# Shaping a nanobody against a cysteine dioxygenase

The target, cysteine dioxygenase from Variovorax sp.: MTTADIERMNERFAKLHLGVGKFAITLHHFTGPDVGDPHDHPYPFTTTILAGGYVEEVWRRGKDGWSSRLVHREVGSSHRVGASSIHRIVALPQGECVTSVVWHAEGARRREPRFYRLRRGVMQSRRWDEPRFRKMPPRP

The starting binder, a nanobody: EVQLVESGGGLVQAGGSLRLSCVASGITLGDGLMAWYRQPPGNERDWVATIGGSFTFYADSVKGRFTVSRDNAKNTLYLQMNSLEPEDTATYYCWDGLDNIWGQGTLVTVSS

Structure prediction before any mutation:
């Protein structure tokens, strides 16, 4: 049995949820960079670039503070994204991108996603459902 | 209140150049993520170029011909368009990626 359901996230981002037998696949269609600040996710997932490609800004907390790098994801590539990975799509060289997403939710605890911003060397974050950014705690 | 106002559009012959401006008010552009889009007549809005704090990216269709830049002292984003082609005819929009705010657009017409 095959099922399909479209979820429009904003004018530049849509999800298509497909059920094929007992398997579920989500397709993501992007026609522009991400709206908003860099963010993380409720679950880890594996994403595969089916068409177009994108460039993402990936943030990392090191011993000397926060930094980012730019990663190009090309058609045919696949990669795992940890739930705590902080990223934002910043470019679509081919004008759009289609990805397949497999969420690794079974046995995993759901996290509340956060948005992150760097202001004058200080990283701040907020929960997706809260309006105010707060200074992030020191590294343990 | 955040506003973005584009200017610099007009009629130009193929092979010509234009520079578009986008003046921001209510925000400081700084190192924020900004982009240019364009909407050809009768078509959807297409991404053209992105500028961040330390990077710029271009759609393949404009790479090498268009340059995005900003002047933070003037709180203004620019798009320098060279070697214009009739296919570049569109309304060009400035976009603030943090708050998803659009300008009103400026029309560019490239005659053959």
């Amino acid at each position: 049995m095959t099922t399909a359901d479209i979820e429009r996230m904003n004018e530049r981002f849509a999800k298509l949820h497909l059920g094929v037998g007992k398997f579920a696949i989500t397709l993501h269609h992007f026609t522009g960079p991400d709206v908003g600040d860099p963010h993380d996710h409720p679950y880890p997932f594996t994403t595969t670039i089916l068409a177009g490609g994108y460039v993402e800004e990936v943030w990392r907390r090191g011993k000397d503070g926060w930094s980012s790098r730019l990663v190009h994801r090309e058609v045919g590539s696949s990669h795992r994204v940890g739930a705590s990975s902080i990223h934002r799509i910043v470019a679509l060289p081919q004008g759009e991108c289609v990805t397949s997403v497999v969420w690794h939710a079974e046995g995993a605890r759901r996290r509340e996603p956060r948005f992150y911003r760097l202001r004058r060397g200080v990283m701040q974050s907020r929960r997706w459902d809260e309006p105010r950014f707060r200074k992030m705690p020191p590294r343990p | 209140e955040v506003q973005l106002v584009e200017s610099g559009g007009g009629l130009v012959q193929a092979g010509g150049s234009l520079r578009l401006s986008c003046v921001a008010s209510g925000i400081t552009l700084g190192d924020g993520l900004m982009a240019w889009y364009r909407q050809p007549p009768g078509n959807e809005r297409d991404w053209v170029a992105t500028i961040g704090g330390s990077f710029t990216f271009y759609a393949d269709s404009v790479k090498g011909r268009f340059t995005v830049s900003r002047d933070n002292a003037k709180n203004t984003l620019y798009l320098q368009m060279n070697s214009l082609e009739p296919e570049d005819t569109a309304t060009y929009y400035c976009w603030d990626g943090l708050d998803n705010i659009w300008g009103q657009g400026t029309l560019v017409t490239v005659s053959s």

The starting site combined strands and loops. On the target's strands, Val55, Leu70, Val90 and Ala91 formed a hydrophobic patch, flanked by His72 and Arg88, that met the binder's CDR2. The target's loop from Pro33 to Asp37 met CDR3, while its Glu11, Arg12, Leu92 and Pro93 met the framework.

All structures and binding effects described here were predicted, not measured. Numbering is sequential along each chain, without an antibody scheme. Each step mutated the incumbent, the best design up to that point, and was compared with it.

## Step 1: Phe55Glu and Leu98Glu

The binder's Phe55, in CDR2, lay against target Leu70 and Val90, and its Leu98, in CDR3, against target Asp37.

In the predictions, the double change seemed to help, and it became the incumbent. The pose shifted. Glu55 kept contact with Leu70 and hydrogen-bonded to target His72, while Glu98 grazed target Arg88 and Arg117. Acids may suit these polar and basic neighbours, but neither mutation could be credited separately.

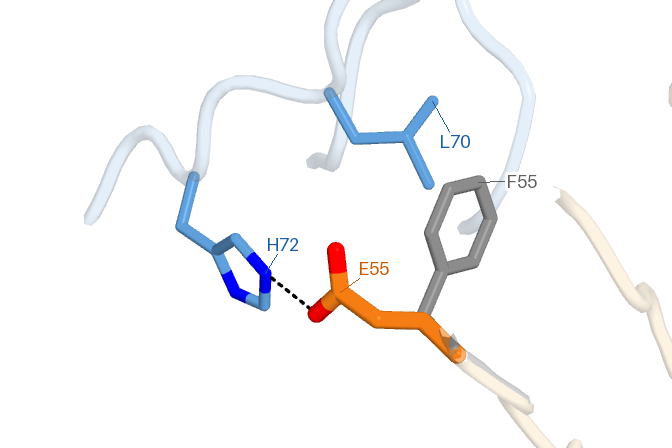
Phe55Glu near target Leu70 and His72, with the old binder laid onto the new pose (old side chain gray, new one orange, target residues blue). Each close-up shows one of several predicted models, with close polar atoms joined by dashes; the text goes by what most predictions agree on, which may be fewer bonds.

## Step 2: Phe57Arg

The binder's Phe57, in CDR2, rested on target Val55, Leu70, His72 and Ala91.

Phe57Arg left the predicted hold on the target far looser than the incumbent's, and was dropped. The variant could not be placed reliably. Presumably this largely hydrophobic patch could not repay the cost of stripping water from a charged group.

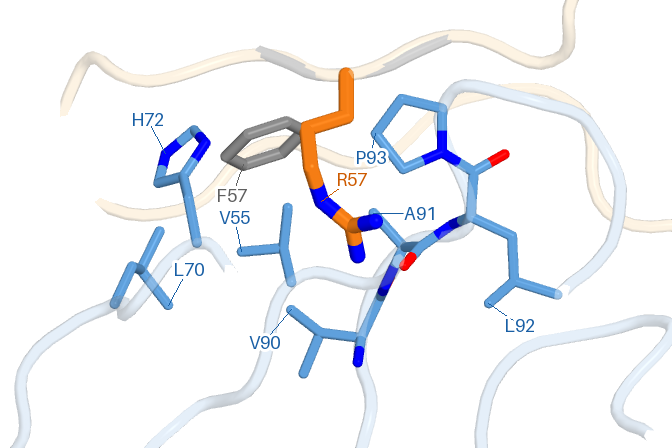
Phe57Arg, laid onto the earlier design's pose, near target Val55, Leu70, His72 and Ala91.

## Step 3: Gly52Lys

The binder's Gly52, in CDR2, only brushed target Leu70.

The prediction for Gly52Lys was a better binder, and it became the incumbent. Lys52 lay along Leu70, hydrogen-bonded to target Ser68 and formed a salt bridge with target Glu57, although the binder's Glu55 lost its bond to His72. Lysine probably suited the spot because its hydrocarbon stem could cover leucine while its amine reached polar partners.

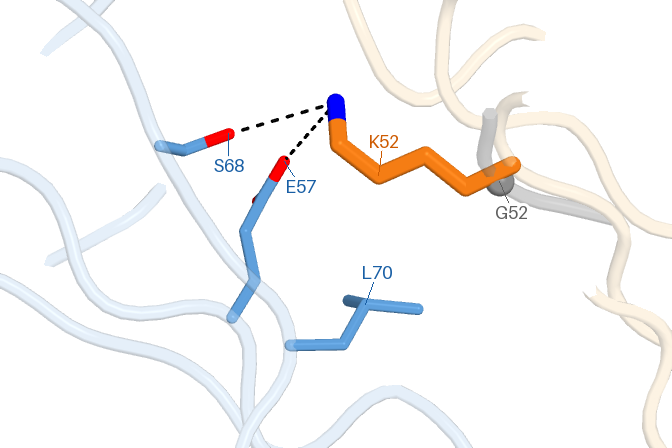
Gly52Lys with target Glu57, Ser68 and Leu70.

## Step 4: Lys52Pro and Asn100Asp

The binder's Lys52 engaged target Glu57, Ser68 and Leu70, and its Asn100, in CDR3, touched target Gly36.

Had this pair been adopted, the target would have been held far more weakly, by prediction, so it was rejected. No trustworthy pose emerged. Proline lacks lysine's amine and restricts the backbone, while aspartate may have been repelled by target Asp37. Either could have been responsible.

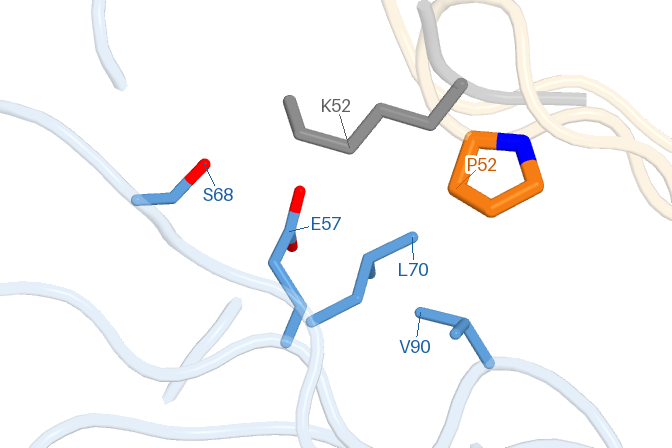
Lys52Pro near target Glu57, Ser68, Leu70 and Val90.

## Step 5: Leu33Met and Tyr58His

The binder's Leu33, in CDR1, contacted target Val90, and its Tyr58, in CDR2, skimmed target Pro93.

The pair probably impaired binding severely, according to the model, and was discarded. Met33 touched target Arg88 as well as Val90, and His58 still skimmed Pro93. A salt bridge from binder Asp46 to target Arg12 disappeared, but the contacts did not explain so large a drop.

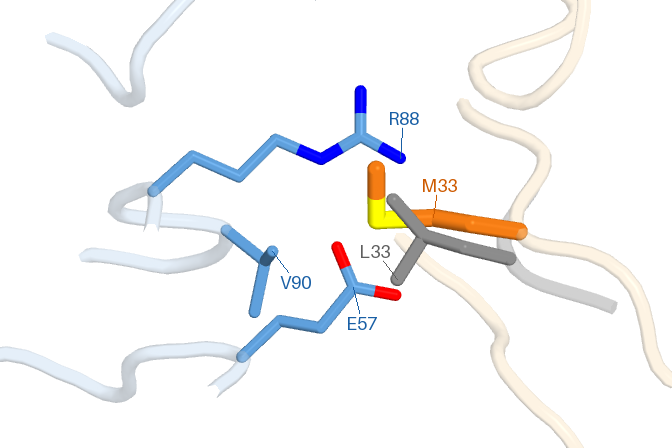
Leu33Met with target Glu57, Arg88 and Val90.

## Step 6: Phe57Tyr and Asn100Leu

The binder's Phe57 covered target Val55, Leu70, His72 and Ala91, and its Asn100 met target Gly36.

This change seemed to help predicted binding, and both mutations entered the incumbent. Tyr57 retained Val55, Leu70 and Ala91, while Leu100 spanned target Gly36 and Asp37. Elsewhere, binder Glu44 gained a salt bridge to target Arg12, and binder Trp47 and Thr50 settled against target Pro93 and Val90, respectively. The gain may have come from better seating overall.

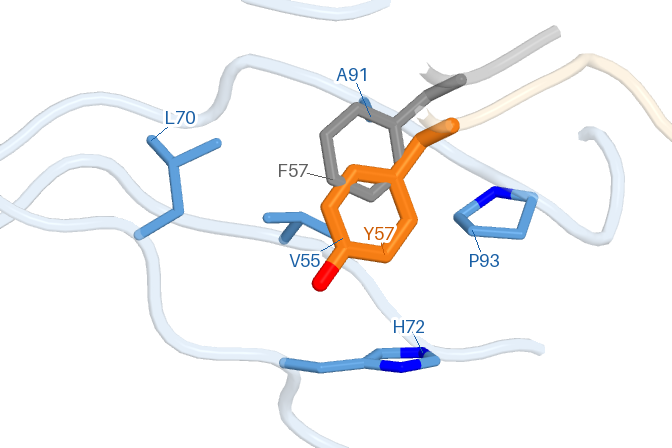
Phe57Tyr among target Val55, Leu70, His72, Ala91 and Pro93.

## Step 7: Glu55Asp

The binder's Glu55 leaned on target Leu70.

Glu55Asp left the computed hold about as it was, so the incumbent stayed. The shorter aspartate hardly reached Leu70, suggesting that close contact from this position mattered little.

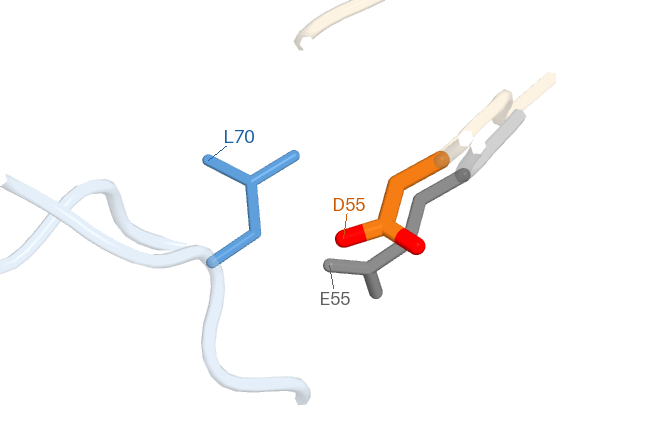
Glu55Asp beside target Leu70.

## Step 8: Lys52Asn and Gly97Pro

In the current incumbent, binder Lys52 hydrogen-bonded to target Ser68 and lay along Leu70, no longer bridging to Glu57. The backbone of binder Gly97, in CDR3, bonded to target Arg88.

The prediction was a far worse binder, and the pair was set aside. Asn52 kept Leu70 but lost Ser68, while Pro97 preserved the backbone bond. The salt bridges from binder Glu44 and Asp46 to target Arg12 vanished, as did binder Thr50's packing against Val90. Asparagine may have been too short, or proline may have strained CDR3.

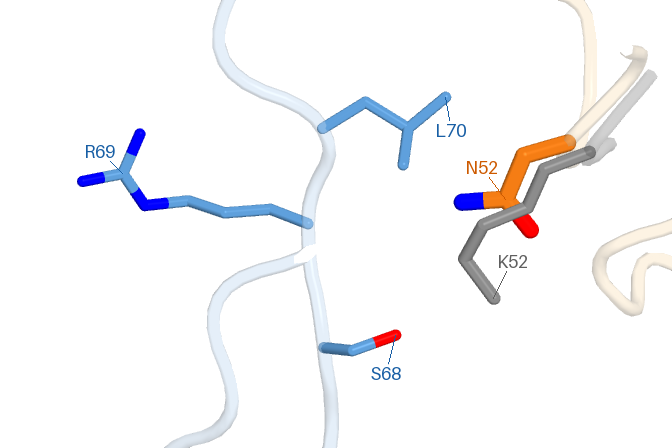
Lys52Asn near target Ser68, Arg69 and Leu70.

## Step 9: Thr50Ser and Tyr57Trp

The binder's Thr50, in CDR2, lay against target Val90 and hydrogen-bonded to its backbone. Binder Tyr57 covered target Val55, Leu70 and Ala91.

With these mutations, the target was expected to be held more weakly, and they were not kept. Ser50 preserved the hydrogen bond but lost the packing, while Trp57 extended onto Val90. Binder Glu55 regained its bond to His72, but the salt bridges to target Arg12 broke. The missing threonine methyl or the bulkier ring may have unseated the binder.

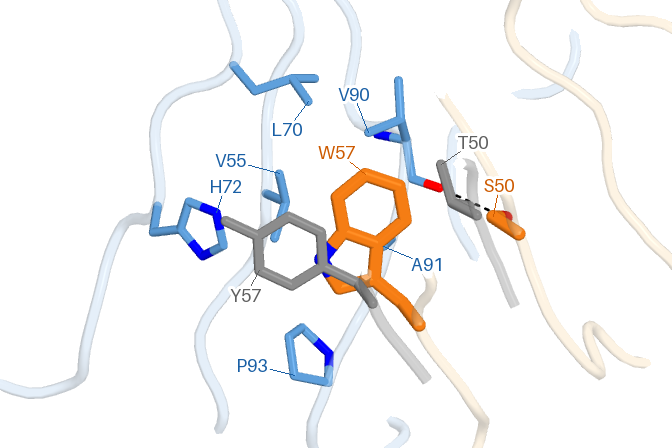
Tyr57Trp and Thr50Ser with target Val55, Leu70, Val90 and Ala91.

## Step 10: Tyr57Asp and Leu100Met

The binder's Tyr57 sat on the hydrophobic patch, and its Leu100 on target Gly36 and Asp37.

The modelled pair probably impaired binding, and the incumbent stood. Asp57 hydrogen-bonded to target His72 and touched Ala91, but left target Val55 and Leu70. Since Met100 kept leucine's contacts, the missing ring was the likelier cause, in line with step 2.

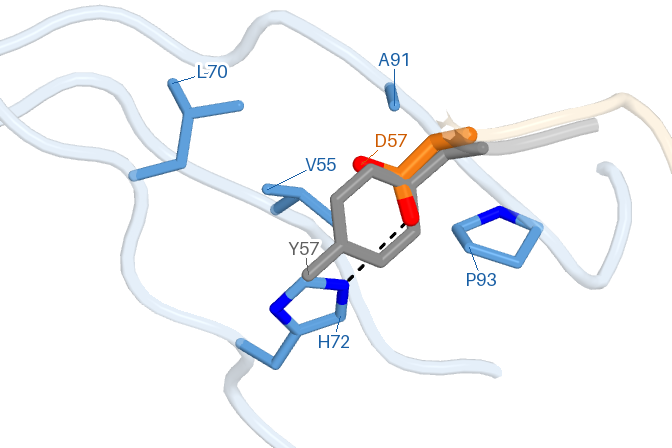
Tyr57Asp near target Val55, Leu70, His72 and Ala91.

## Step 11: Glu55Ile and Tyr57Phe

The binder's Glu55 touched target Leu70, and its Tyr57 touched target Val55, Leu70 and Ala91.

The change seemed to do almost nothing to predicted binding and was not adopted. Both replacements kept the same partners. Unless opposing effects cancelled, neither the charge of Glu55 nor the hydroxyl of Tyr57 was essential.

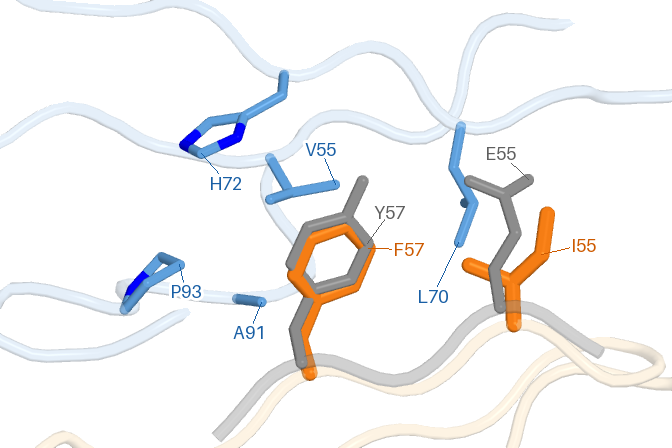
Tyr57Phe and Glu55Ile with target Val55, Leu70, His72 and Ala91.

## Step 12: Tyr58Gln and Leu100Arg

The binder's Tyr58 grazed target Pro93, and its Leu100 lay over target Gly36 and Asp37.

These mutations left the modelled hold essentially as it was, and the incumbent remained. Gln58 stayed peripheral. Arg100 kept leucine's contacts and added a salt bridge to Asp37, but approached target Arg117 and Arg119, while binder Glu98 lost its backbone bond to Arg119. Attraction and repulsion may have balanced.

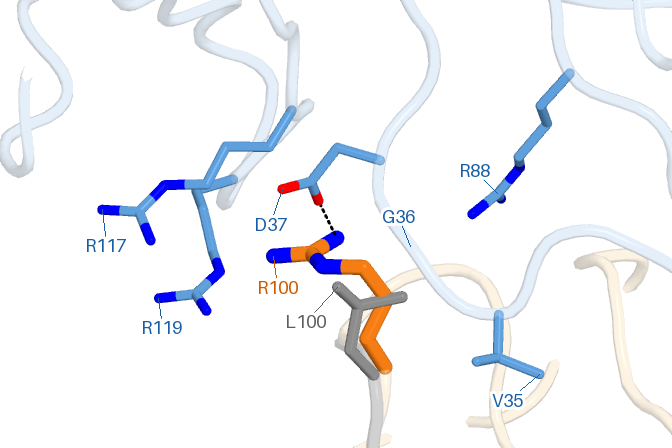
Leu100Arg near target Gly36, Asp37, Arg117 and Arg119.

## Step 13: Thr50Ile and Lys52Tyr

The binder's Thr50 hydrogen-bonded to the backbone of target Val90, and its Lys52 engaged target Ser68 and Leu70.

The computed result was a worse binder, which was rejected. Ile50, lacking a hydroxyl, lost the bond and touched target Ala91 instead. Tyr52 kept Leu70 but exchanged Ser68 for a hydrogen bond to target Glu57, and binder Glu44 lost its bridge to target Arg12. The new bond apparently did not make up for the losses.

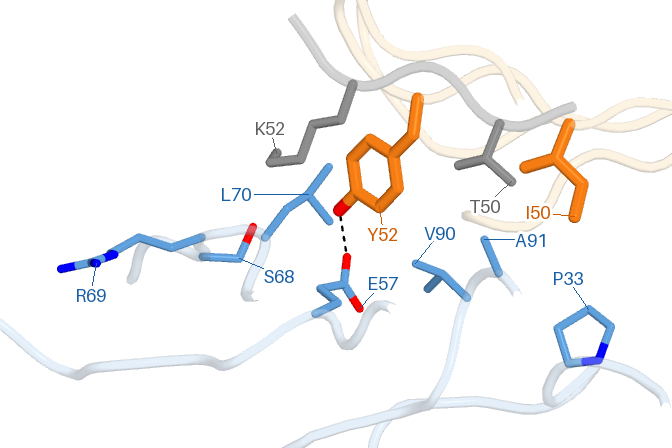
Lys52Tyr and Thr50Ile with target Glu57, Ser68, Leu70, Val90 and Ala91.

## Step 14: Leu33Val and Asp99Asn

The binder's Leu33 touched target Val90, and its Asp99, in CDR3, formed a salt bridge with target Arg119.

Had the pair been adopted, the target would have been held about equally tightly in the model, so the incumbent stayed. Val33 contacted target Val90 and Glu57. Asn99 only brushed Arg119, but binder Glu98 gained a salt bridge to target Arg88, perhaps compensating.

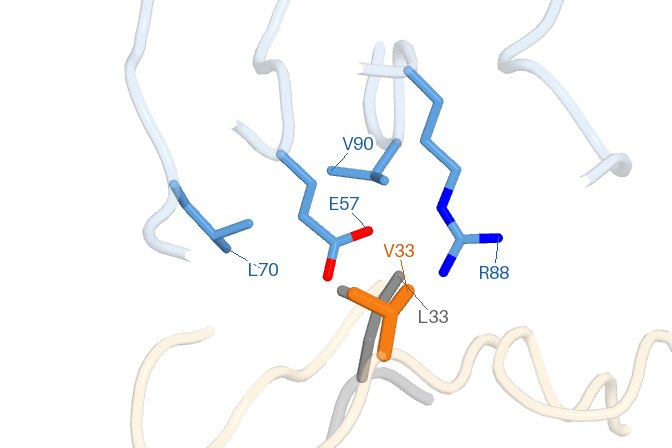
Leu33Val near target Glu57, Leu70, Arg88 and Val90.

## Step 15: Leu33His and Lys52Phe

The binder's Leu33 rested on target Val90, and its Lys52 on target Ser68 and Leu70.

By prediction, the pair probably impaired binding, and it was dropped. His33 kept Val90 and hydrogen-bonded to target Arg88. Phe52 contacted target Glu57, Leu70 and Val90 but could not hydrogen-bond to Ser68. Although binder Tyr57 gained a bond to His72, the bridges to target Arg12 were lost. The added rings may have disturbed the binder's seating.

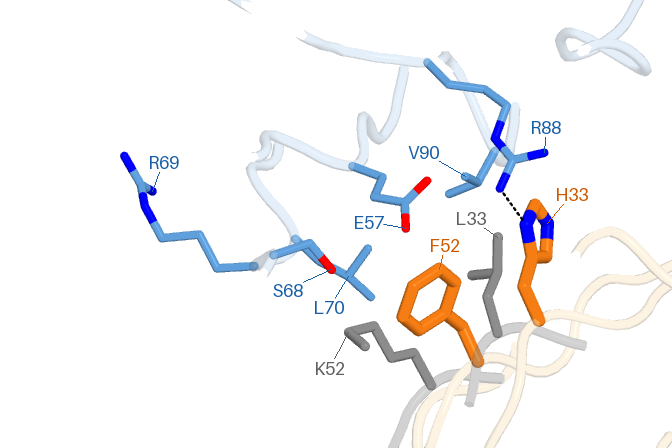
Lys52Phe and Leu33His with target Glu57, Ser68, Leu70, Arg88 and Val90.

## Step 16: Thr50Glu and Leu100Phe

The binder's Thr50 gripped target Val90, and its Leu100 covered target Gly36 and Asp37.

The change seemed to hurt predicted binding badly and was rejected. The model found no dependable arrangement. Glutamate may have put a charge against hydrophobic Val90, or phenylalanine may have crowded the target's loop.

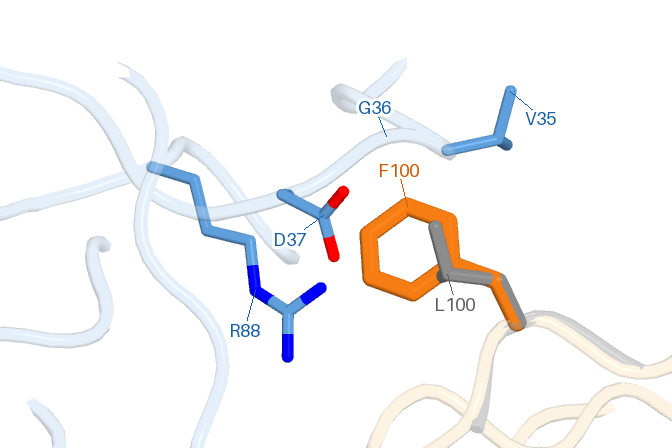
Leu100Phe, laid onto the earlier design's pose, near target Val35, Gly36, Asp37 and Arg88.

## What this target wants

The best design came from step 6 and carried Gly52Lys, Phe55Glu, Phe57Tyr, Leu98Glu and Asn100Leu. It was predicted to bind far better than the start, with a confidently modelled interface.

Its sequence: EVQLVESGGGLVQAGGSLRLSCVASGITLGDGLMAWYRQPPGNERDWVATIKGSETYYADSVKGRFTVSRDNAKNTLYLQMNSLEPEDTATYYCWDGEDLIWGQGTLVTVSS

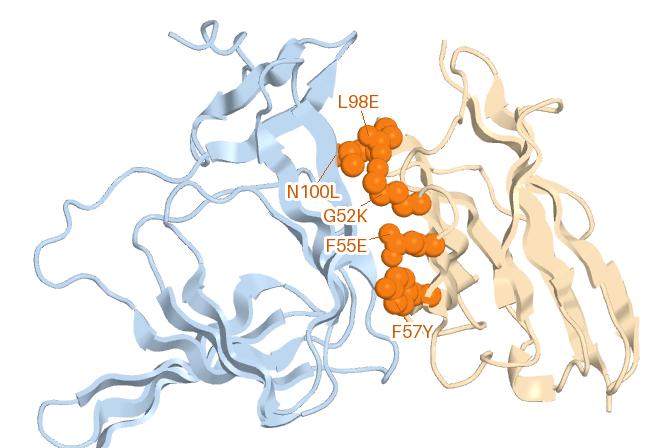
The whole final complex, with the target pale blue, the binder pale orange and the side chains that differ from the start as orange spheres.

The predictions favored a binder anchored through CDR2: tyrosine or phenylalanine at position 57 over the target's hydrophobic patch, threonine at 50 against target Val90, and lysine at 52 reaching across target Leu70 to Ser68. Every variant replacing Thr50 or Lys52 fared worse, though each carried a second mutation.

The edges appeared more tolerant. Binder position 55 accepted glutamate, aspartate or isoleucine, position 33 leucine or valine, and position 100 leucine or arginine. Acids at binder 98 and 99 faced the target's arginines, though Asp99 seemed replaceable. In the framework, Trp47 covered target Pro33 and Ala91 to Pro93, and the salt bridges from Glu44 and Asp46 to target Arg12 were often lost in weaker designs.

The predictions argued against a charge at binder position 57 and, less conclusively, against a charge at 50, proline at 52 or 97, and giving up the hydrogen bonds to the target's Ser68 and Val90 backbone in exchange for bulk.